The surface this nanobody covers on a DUF2314 domain-containing protein from Labrys combines a helical stretch of leucines, glutamates and a glutamine, aromatic side chains on strands, and polar loops. All structures and binding effects here are model predictions, and experiments might show something different.

Target: MTRAFLFAATGLAFLGLSAASAETVTQKAGRDATFKAGDDDPAMKAAFAKAQESLPDFIDALDGKVAGASDFFVKVPIIQGTQTEYFWLNEVSHRGDRFTGKVNNRPELVGNVTFGQQLTFLRSRIRDWGYYRNGKLQGNFTTCALLAKEEPREAQELKDQIGLACEGDASPQ

Starting nanobody: QLQLVESGGGLVQAGGSMRLSCAASRNIELLTVGWHRQAPGKQRELVAKIRGERTDYADSVKGRFTISRDNTKNTVYLQMNSLKVEDTAVYYCAARAEIAGLDYWGQGTQVTVSS

Structure prediction before any mutation:
Amino acid sequence: MTRAFLFAATGLAFLGLSAASAETVTQKAGRDATFKAGDDDPAMKAAFAKAQESLPDFIDALDGKVAGASDFFVKVPIIQGTQTEYFWLNEVSHRGDRFTGKVNNRPELVGNVTFGQQLTFLRSRIRDWGYYRNGKLQGNFTTCALLAKEEPREAQELKDQIGLACEGDASPQ
Amino acid sequence: QLQLVESGGGLVQAGGSMRLSCAASRNIELLTVGWHRQAPGKQRELVAKIRGERTDYADSVKGRFTISRDNTKNTVYLQMNSLKVEDTAVYYCAARAEIAGLDYWGQGTQVTVSS
């Protein structure tokens, strides 16, 4: 079925162009992949900005200033050559602007990190963050951006399963 | 918080069978769920995992162990057949939402295989 494979006319030389959208987004729930953030993805850029603007709130929680906060994690980029891959790190601690965390995703693009490896990085490398408070997941702005690209019912089911509320969702009252 | 509770462990003779259950406090259908085990003096190792319809197994248990789930009960199972003394370990259930950087762990259940 020629139409089943290609809406684009010539399949050979031009197949790779649809890869740009596939490269910047992990698939639906159950994803075990990290992703390469596209610089031209407005939703991801907005998520990174929101995470950076609110990073002091995360640090306050990490420092014990927010009652009931637990399970802290951050997202950082790892670069190898021209490849950039983002990783969630848990077991987060810091002293001043120096952070440490443990890699909690399996590498799929880069070869210079391994699952479970402890990394040290500056505060400026943090691209997203999260923690739990009273059963509700805080932060995770990039997760919200990625899920907004998925089928809405399935995305909402995952949000419910992990306690995530995203901006624009129904109030969690 | 999501809570995971393992059950079904105990003592069994070599060659026997046992089924472990991992009951979740809420729906985990879209999470990656796995069974891990830790024998005395050894590092914890992945035994089996299920994500959507896909299952994966450690080589040491292929053909003997089966992971499955019942989403109506928010429960994941590990059926263990042809058990060997070297399968003796504490078995842990874990759920992961990799897109969100999350791990949830149960408390573990002891499985002891006697010769």

Numbering is sequential along each chain, with no antibody scheme, and residues are the binder's unless marked as the target's. Each design is built on the incumbent, the best so far.

## Design 1: positions 26 and 102

With phenylalanine in place of Arg26 and tryptophan in place of Leu102, the complex is predicted to be far less tight than the starting one. Arg26 in CDR1 normally hydrogen-bonds to the backbone of target Gln161, while Leu102 in CDR3 nestles against target Phe73, Tyr132, Leu137 and Ile162. Tryptophan may be too bulky there, but no reliable pose emerges and neither swap can be singled out.

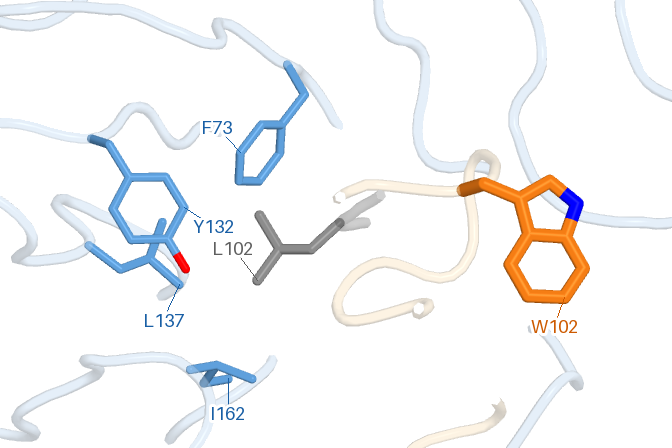
Tryptophan in place of Leu102, overlaid on the earlier pose, with the old side chain gray, the new orange, and target Phe73, Tyr132, Leu137 and Ile162 blue. Here and below, any dashes link polar atoms that lie close in one sampled model; only those that persist from model to model count as bonds in the text.

## Design 2: position 29

With leucine in place of Glu29, the nanobody is expected to be an inferior binder. This CDR1 glutamate only grazes target Gln161, and the variant cannot be placed confidently, so contacts don't explain the loss.

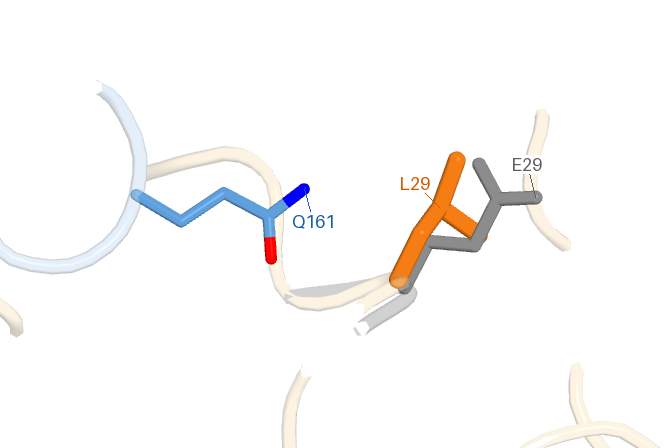
Leucine in place of Glu29, overlaid on the earlier pose beside target Gln161.

## Design 3: position 29

Arginine in place of Glu29 makes predicted binding weaker. It gains a salt bridge to target Glu157, but the pose moves, Asn27 and Leu30 lose contacts with target Gln161, and Arg96 and Glu98 approach like charges on the target. Those costs probably outweigh the new pairing.

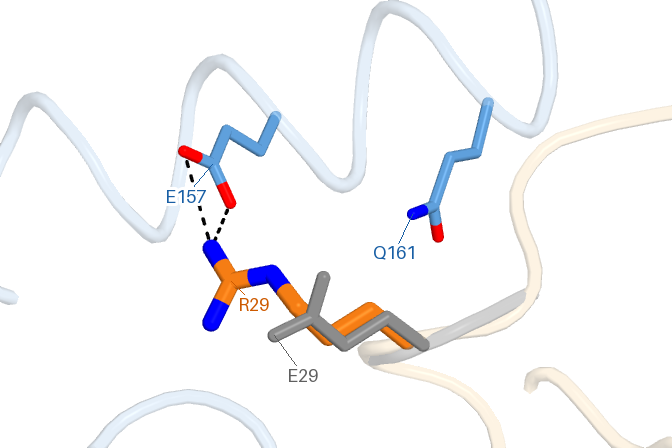
Arginine in place of Glu29 near target Glu157 and Gln161, in the new pose.

## Design 4: position 26

The variant with aspartate in place of Arg26 is modelled to bind less tightly than the incumbent. The shorter, acidic side chain cannot donate arginine's hydrogen bond to the backbone of target Gln161 and finds no lasting partner. Leu30 also loses its backbone bond to that glutamine.

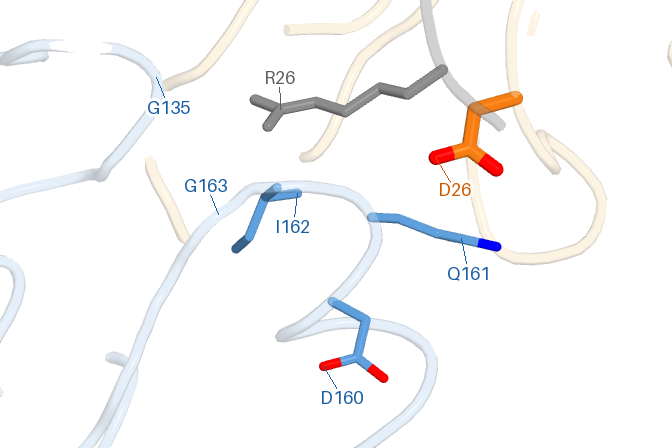
Aspartate in place of Arg26 near target Gly135, Asp160 and Gln161.

## Design 5: positions 30 and 96

With lysine in place of Leu30 and phenylalanine in place of Arg96, the binder is predicted to be superior, and it becomes the incumbent. Lys30 in CDR1 keeps leucine's packing against target Glu157, Leu158 and Gln161, while its charged tip adds salt bridges to target Glu154 and Glu157. In the shifted pose, Phe96 in CDR3 gives up arginine's contacts with target Asn104 and Phe115. Lysine looks the likelier contributor, though neither swap is tested alone.

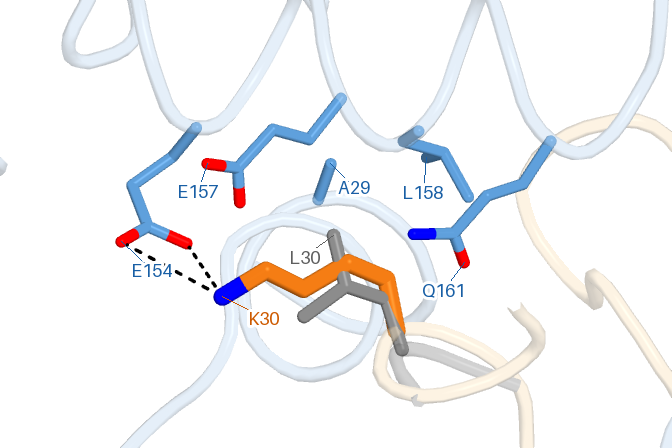
Lysine in place of Leu30 near target Glu154, Glu157, Leu158 and Gln161.

## Design 6: position 30

Histidine in place of Lys30 weakens computed binding. It hydrogen-bonds to target Glu157, but the salt bridges and the packing against target Leu158 go as the pose moves. A shorter, mostly neutral side chain seems a poorer match for this acidic helix.

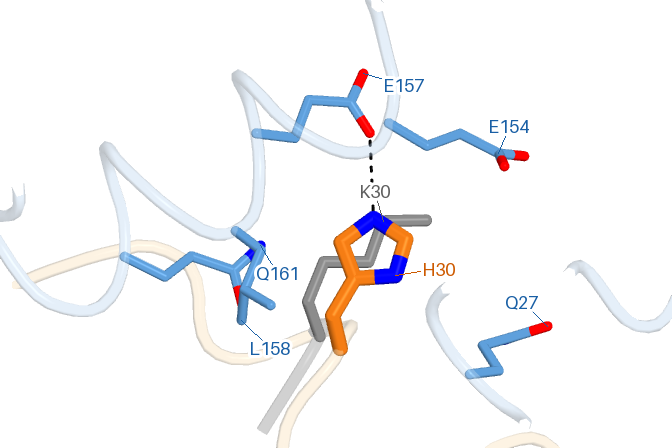
Histidine in place of Lys30 near target Glu154, Glu157 and Leu158.

## Design 7: positions 101 and 102

The complex with arginine in place of Gly101 and valine in place of Leu102 is predicted to be much looser than the incumbent's. No dependable pose is found. Gly101 lies just within reach of target Phe73, Trp88 and Asn104, where arginine may lack room, and valine may fall short of leucine's hydrophobic partners.

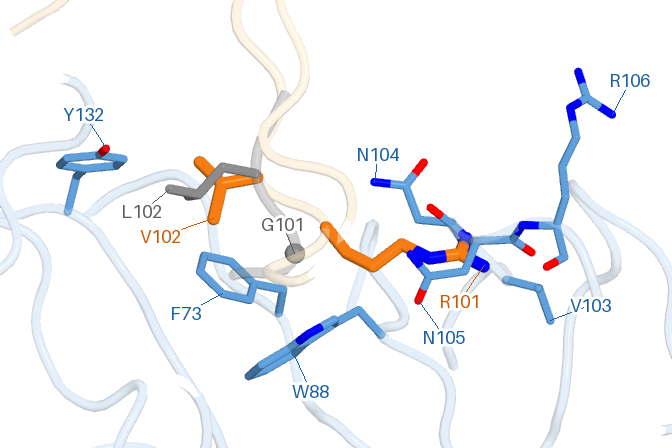
Arginine in place of Gly101 and valine in place of Leu102, overlaid on the earlier pose near target Phe73, Trp88 and Asn104.

## Design 8: positions 26 and 97

With lysine in place of Arg26 and serine in place of Ala97, the binder is expected to be far inferior. In the incumbent, Arg26 only brushes target Asp160 and Gln161, and Ala97 in CDR3 skims target Ile162. The variant has no trustworthy pose, and such light contacts don't account for so large a drop.

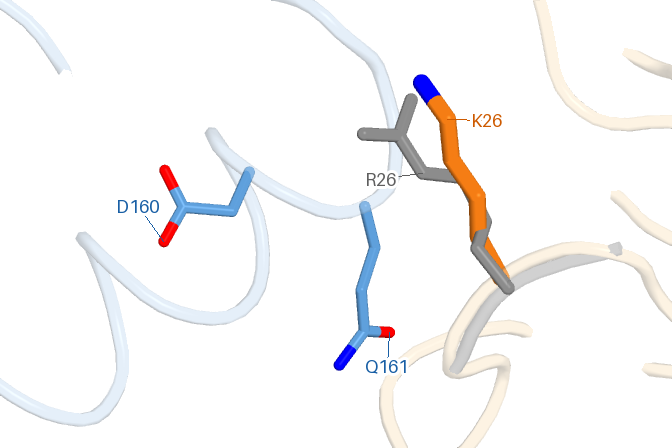
Lysine in place of Arg26, overlaid on the earlier pose near target Asp160 and Gln161.

## Design 9: positions 99 and 103

Leucine in place of Ile99 plus arginine in place of Asp103 makes modelled binding far weaker. Leu99 retains the packing against target Thr143, Leu146 and Leu147, and Arg103 settles against target Asn104 and Phe115. The pose moves, but these CDR3 contacts offer no clear reason for the loss.

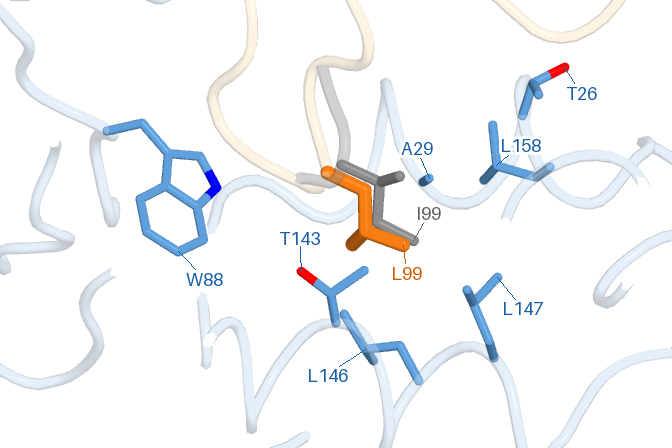
Leucine in place of Ile99 near target Trp88, Thr143, Leu146 and Leu147.

## Design 10: position 102

The variant with lysine in place of Leu102 is predicted to bind far less tightly than the incumbent. Lysine forms a salt bridge with target Asp71 and still touches target Tyr132, but abandons target Phe73, Leu137 and Ile162. CDR1 also loses packing as the pose changes. A charge appears to be a poor trade for this hydrophobic contact.

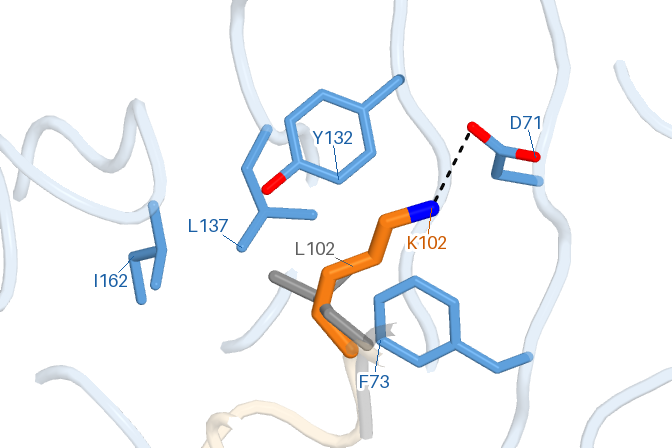
Lysine in place of Leu102 near target Asp71, Phe73 and Tyr132.

## Design 11: position 29

With serine in place of Glu29, the nanobody is expected to be a better binder, and the swap carries forward. Serine keeps the backbone hydrogen bond that the incumbent makes here to target Gln161 and adds one from its hydroxyl. Asn27 now bonds to the same glutamine. A small polar group apparently suits this spot better than glutamate, leucine or arginine.

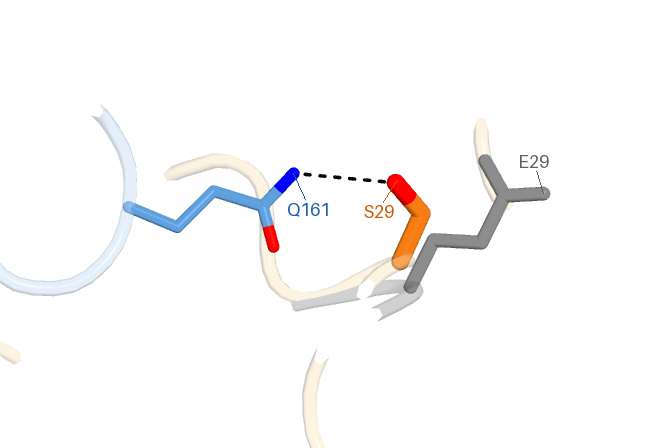
Serine in place of Glu29 beside target Gln161.

## Design 12: positions 96 and 102

Arginine in place of Phe96 with isoleucine in place of Leu102 strengthens predicted binding, giving a new incumbent. Arg96 pairs with target Glu108, where phenylalanine had no steady partner, and Ile102 leaves leucine's patch to lean on target Trp88. As the pose shifts, Arg26 bonds to the backbone of target Gly135 and framework Arg44 meets target Phe115, while Ile99 loses its backbone hydrogen bonds. The gain belongs to the pair, since neither swap is isolated.

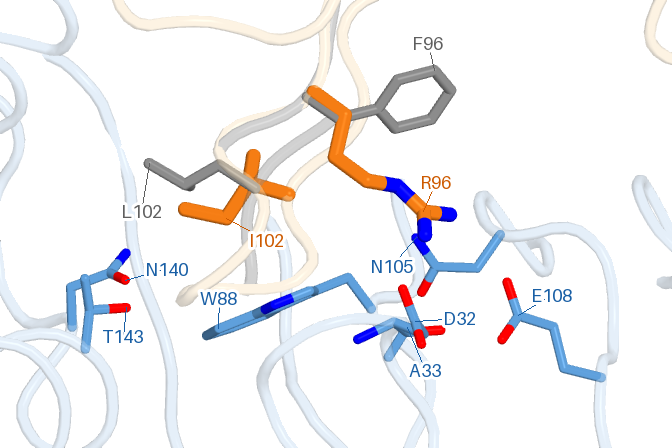
Arginine in place of Phe96 and isoleucine in place of Leu102 near target Glu108 and Trp88, in the new pose.

## Design 13: position 99

With leucine in place of Ile99, the complex is computed to be about as tight as before, so the incumbent stays. Leucine keeps the packing against target Leu147 and Glu150 but loses target Leu146, while Ile102 picks up target Phe73. This tolerance casts suspicion on Arg103 in design 9, although the background differs.

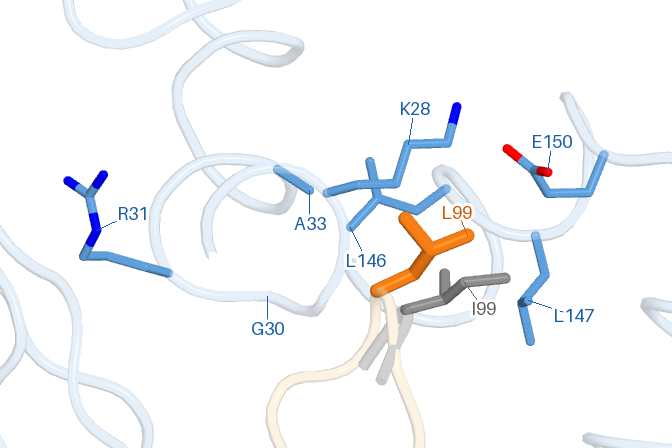
Leucine in place of Ile99 near target Leu146, Leu147 and Glu150.

## Design 14: positions 27 and 98

With aspartate in place of Asn27 and arginine in place of Glu98, the binder is predicted to be inferior. Asp27 holds target Gln161 as asparagine did, and Arg98 gains a salt bridge to target Asp32 where glutamate made little contact. However, the pose moves, parting Arg26 from target Gly135 and Arg96 from target Glu108, which may cost more than is gained.

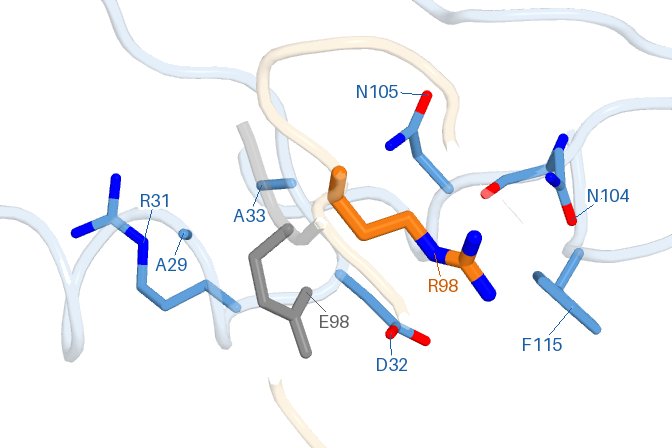
Arginine in place of Glu98 near target Ala29 and Asp32, in the new pose.

## Design 15: positions 30 and 103

Leucine in place of Lys30 plus proline in place of Asp103 makes expected binding much weaker. Leucine preserves the packing but forfeits the salt bridges to target Glu154 and Glu157. Proline, lacking both a backbone NH and a polar side chain, loses the hydrogen bonds to target Asn104 and Asn105. Either loss could matter.

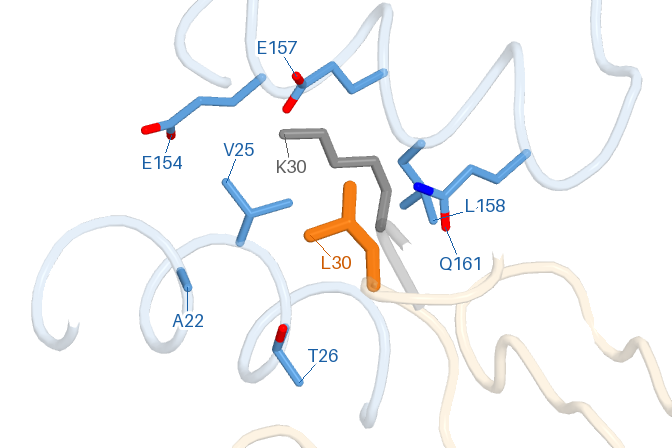
Leucine in place of Lys30 near target Glu154, Glu157 and Leu158.

## Design 16: positions 30 and 102

The variant with arginine in place of Lys30 and leucine in place of Ile102 is modelled to bind less tightly than the incumbent. Arg30 keeps lysine's salt bridges, while Leu102 returns to its old hydrophobic patch. The contacts that Arg26, Arg44 and Arg96 gained in design 12 disappear, suggesting that position 102 helps set the pose, though the swaps aren't separated.

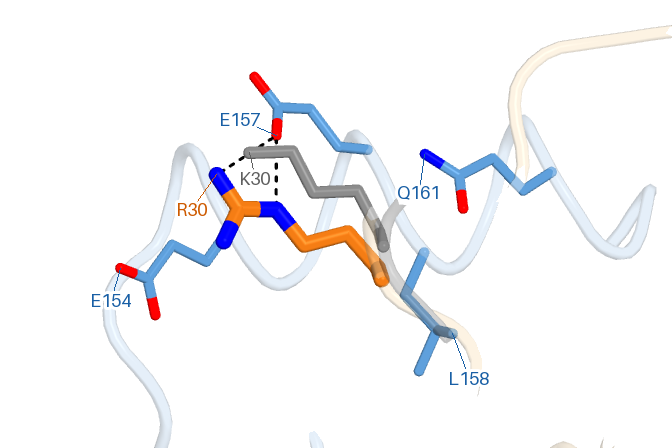
Arginine in place of Lys30 near target Glu154, Glu157 and Gln161.

## Design 17: position 31

With valine in place of Leu31, the nanobody is expected to be a poorer binder. This CDR1 leucine lightly touches target Leu158, Gln161 and Ile162. The shorter valine misses the last of these and the pose moves, so leucine may help position the loop, but the contact evidence is thin.

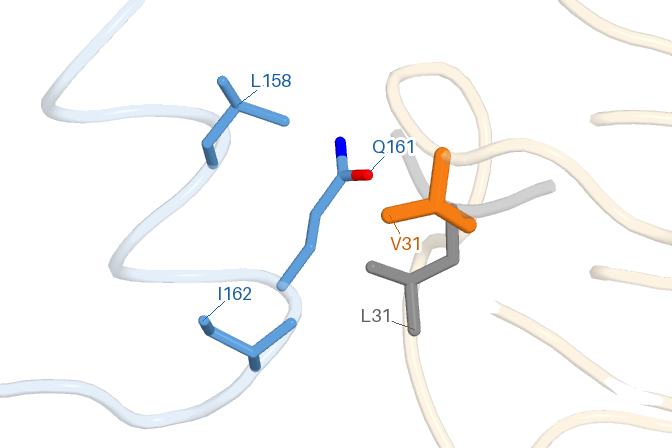
Valine in place of Leu31 near target Leu158, Gln161 and Ile162.

## Design 18: positions 99 and 100

Leucine in place of Ile99 with proline in place of Ala100 makes predicted binding far weaker, and no convincing pose remains. Ala100 rests against target Thr143 and hydrogen-bonds through its backbone to target Trp88. Since leucine alone is tolerated in design 13, proline is the likely cause, perhaps by distorting the CDR3 backbone.

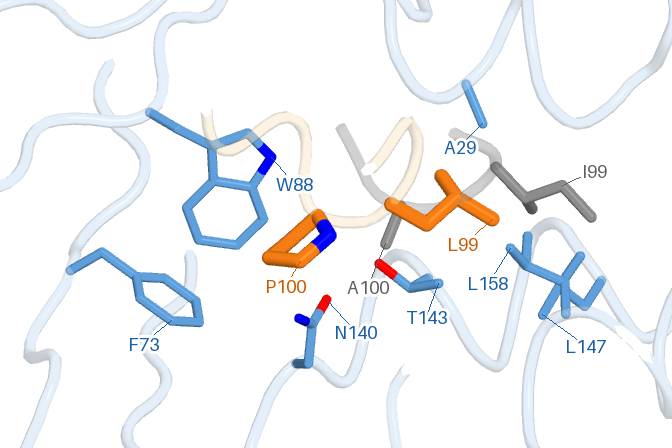
Leucine in place of Ile99 and proline in place of Ala100, overlaid on the earlier pose near target Trp88, Thr143 and Leu147.

## What the target wants

Design 12 is the overall best, with a confidently modelled interface and far better predicted binding than the start. It carries serine in place of Glu29, lysine in place of Leu30 and isoleucine in place of Leu102, with the original Arg96 restored.

Its sequence: QLQLVESGGGLVQAGGSMRLSCAASRNISKLTVGWHRQAPGKQRELVAKIRGERTDYADSVKGRFTISRDNTKNTVYLQMNSLKVEDTAVYYCAARAEIAGIDYWGQGTQVTVSS

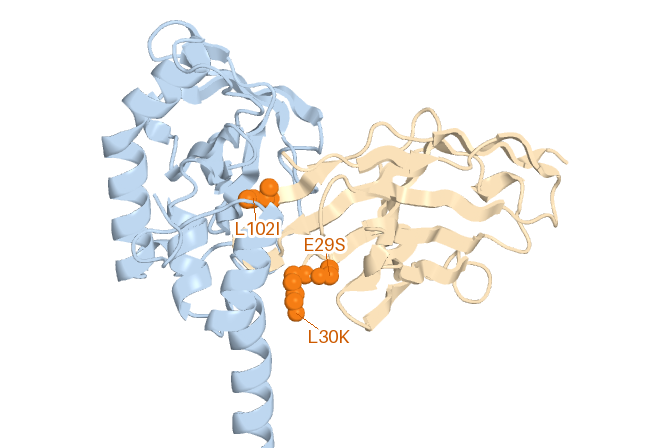
The whole final complex, with the target pale blue, the binder pale orange and side chains that differ from the start as orange spheres.

In CDR1, the predictions favor small polar side chains at 27 and 29 around target Gln161, and a long, positive one at 30 to pack along the helix and reach target Glu154 and Glu157. Arg26 and Leu31 are worth keeping.

In CDR3, they favor Arg96 facing target Glu108 together with Ile102 against target Trp88, and isoleucine or leucine at 99 beside target Leu147. The best model also has small residues at 100 and 101 making backbone hydrogen bonds, Asp103 engaging target Asn104 and Asn105, and Tyr104 against target Tyr132.

They argue against lysine at 102, aspartate at 26, long side chains at 29 and, on evidence from paired swaps, proline at 100 or 103 and arginine at 101 or 103. They also disfavor adding a salt bridge at the expense of existing packing and hydrogen bonds.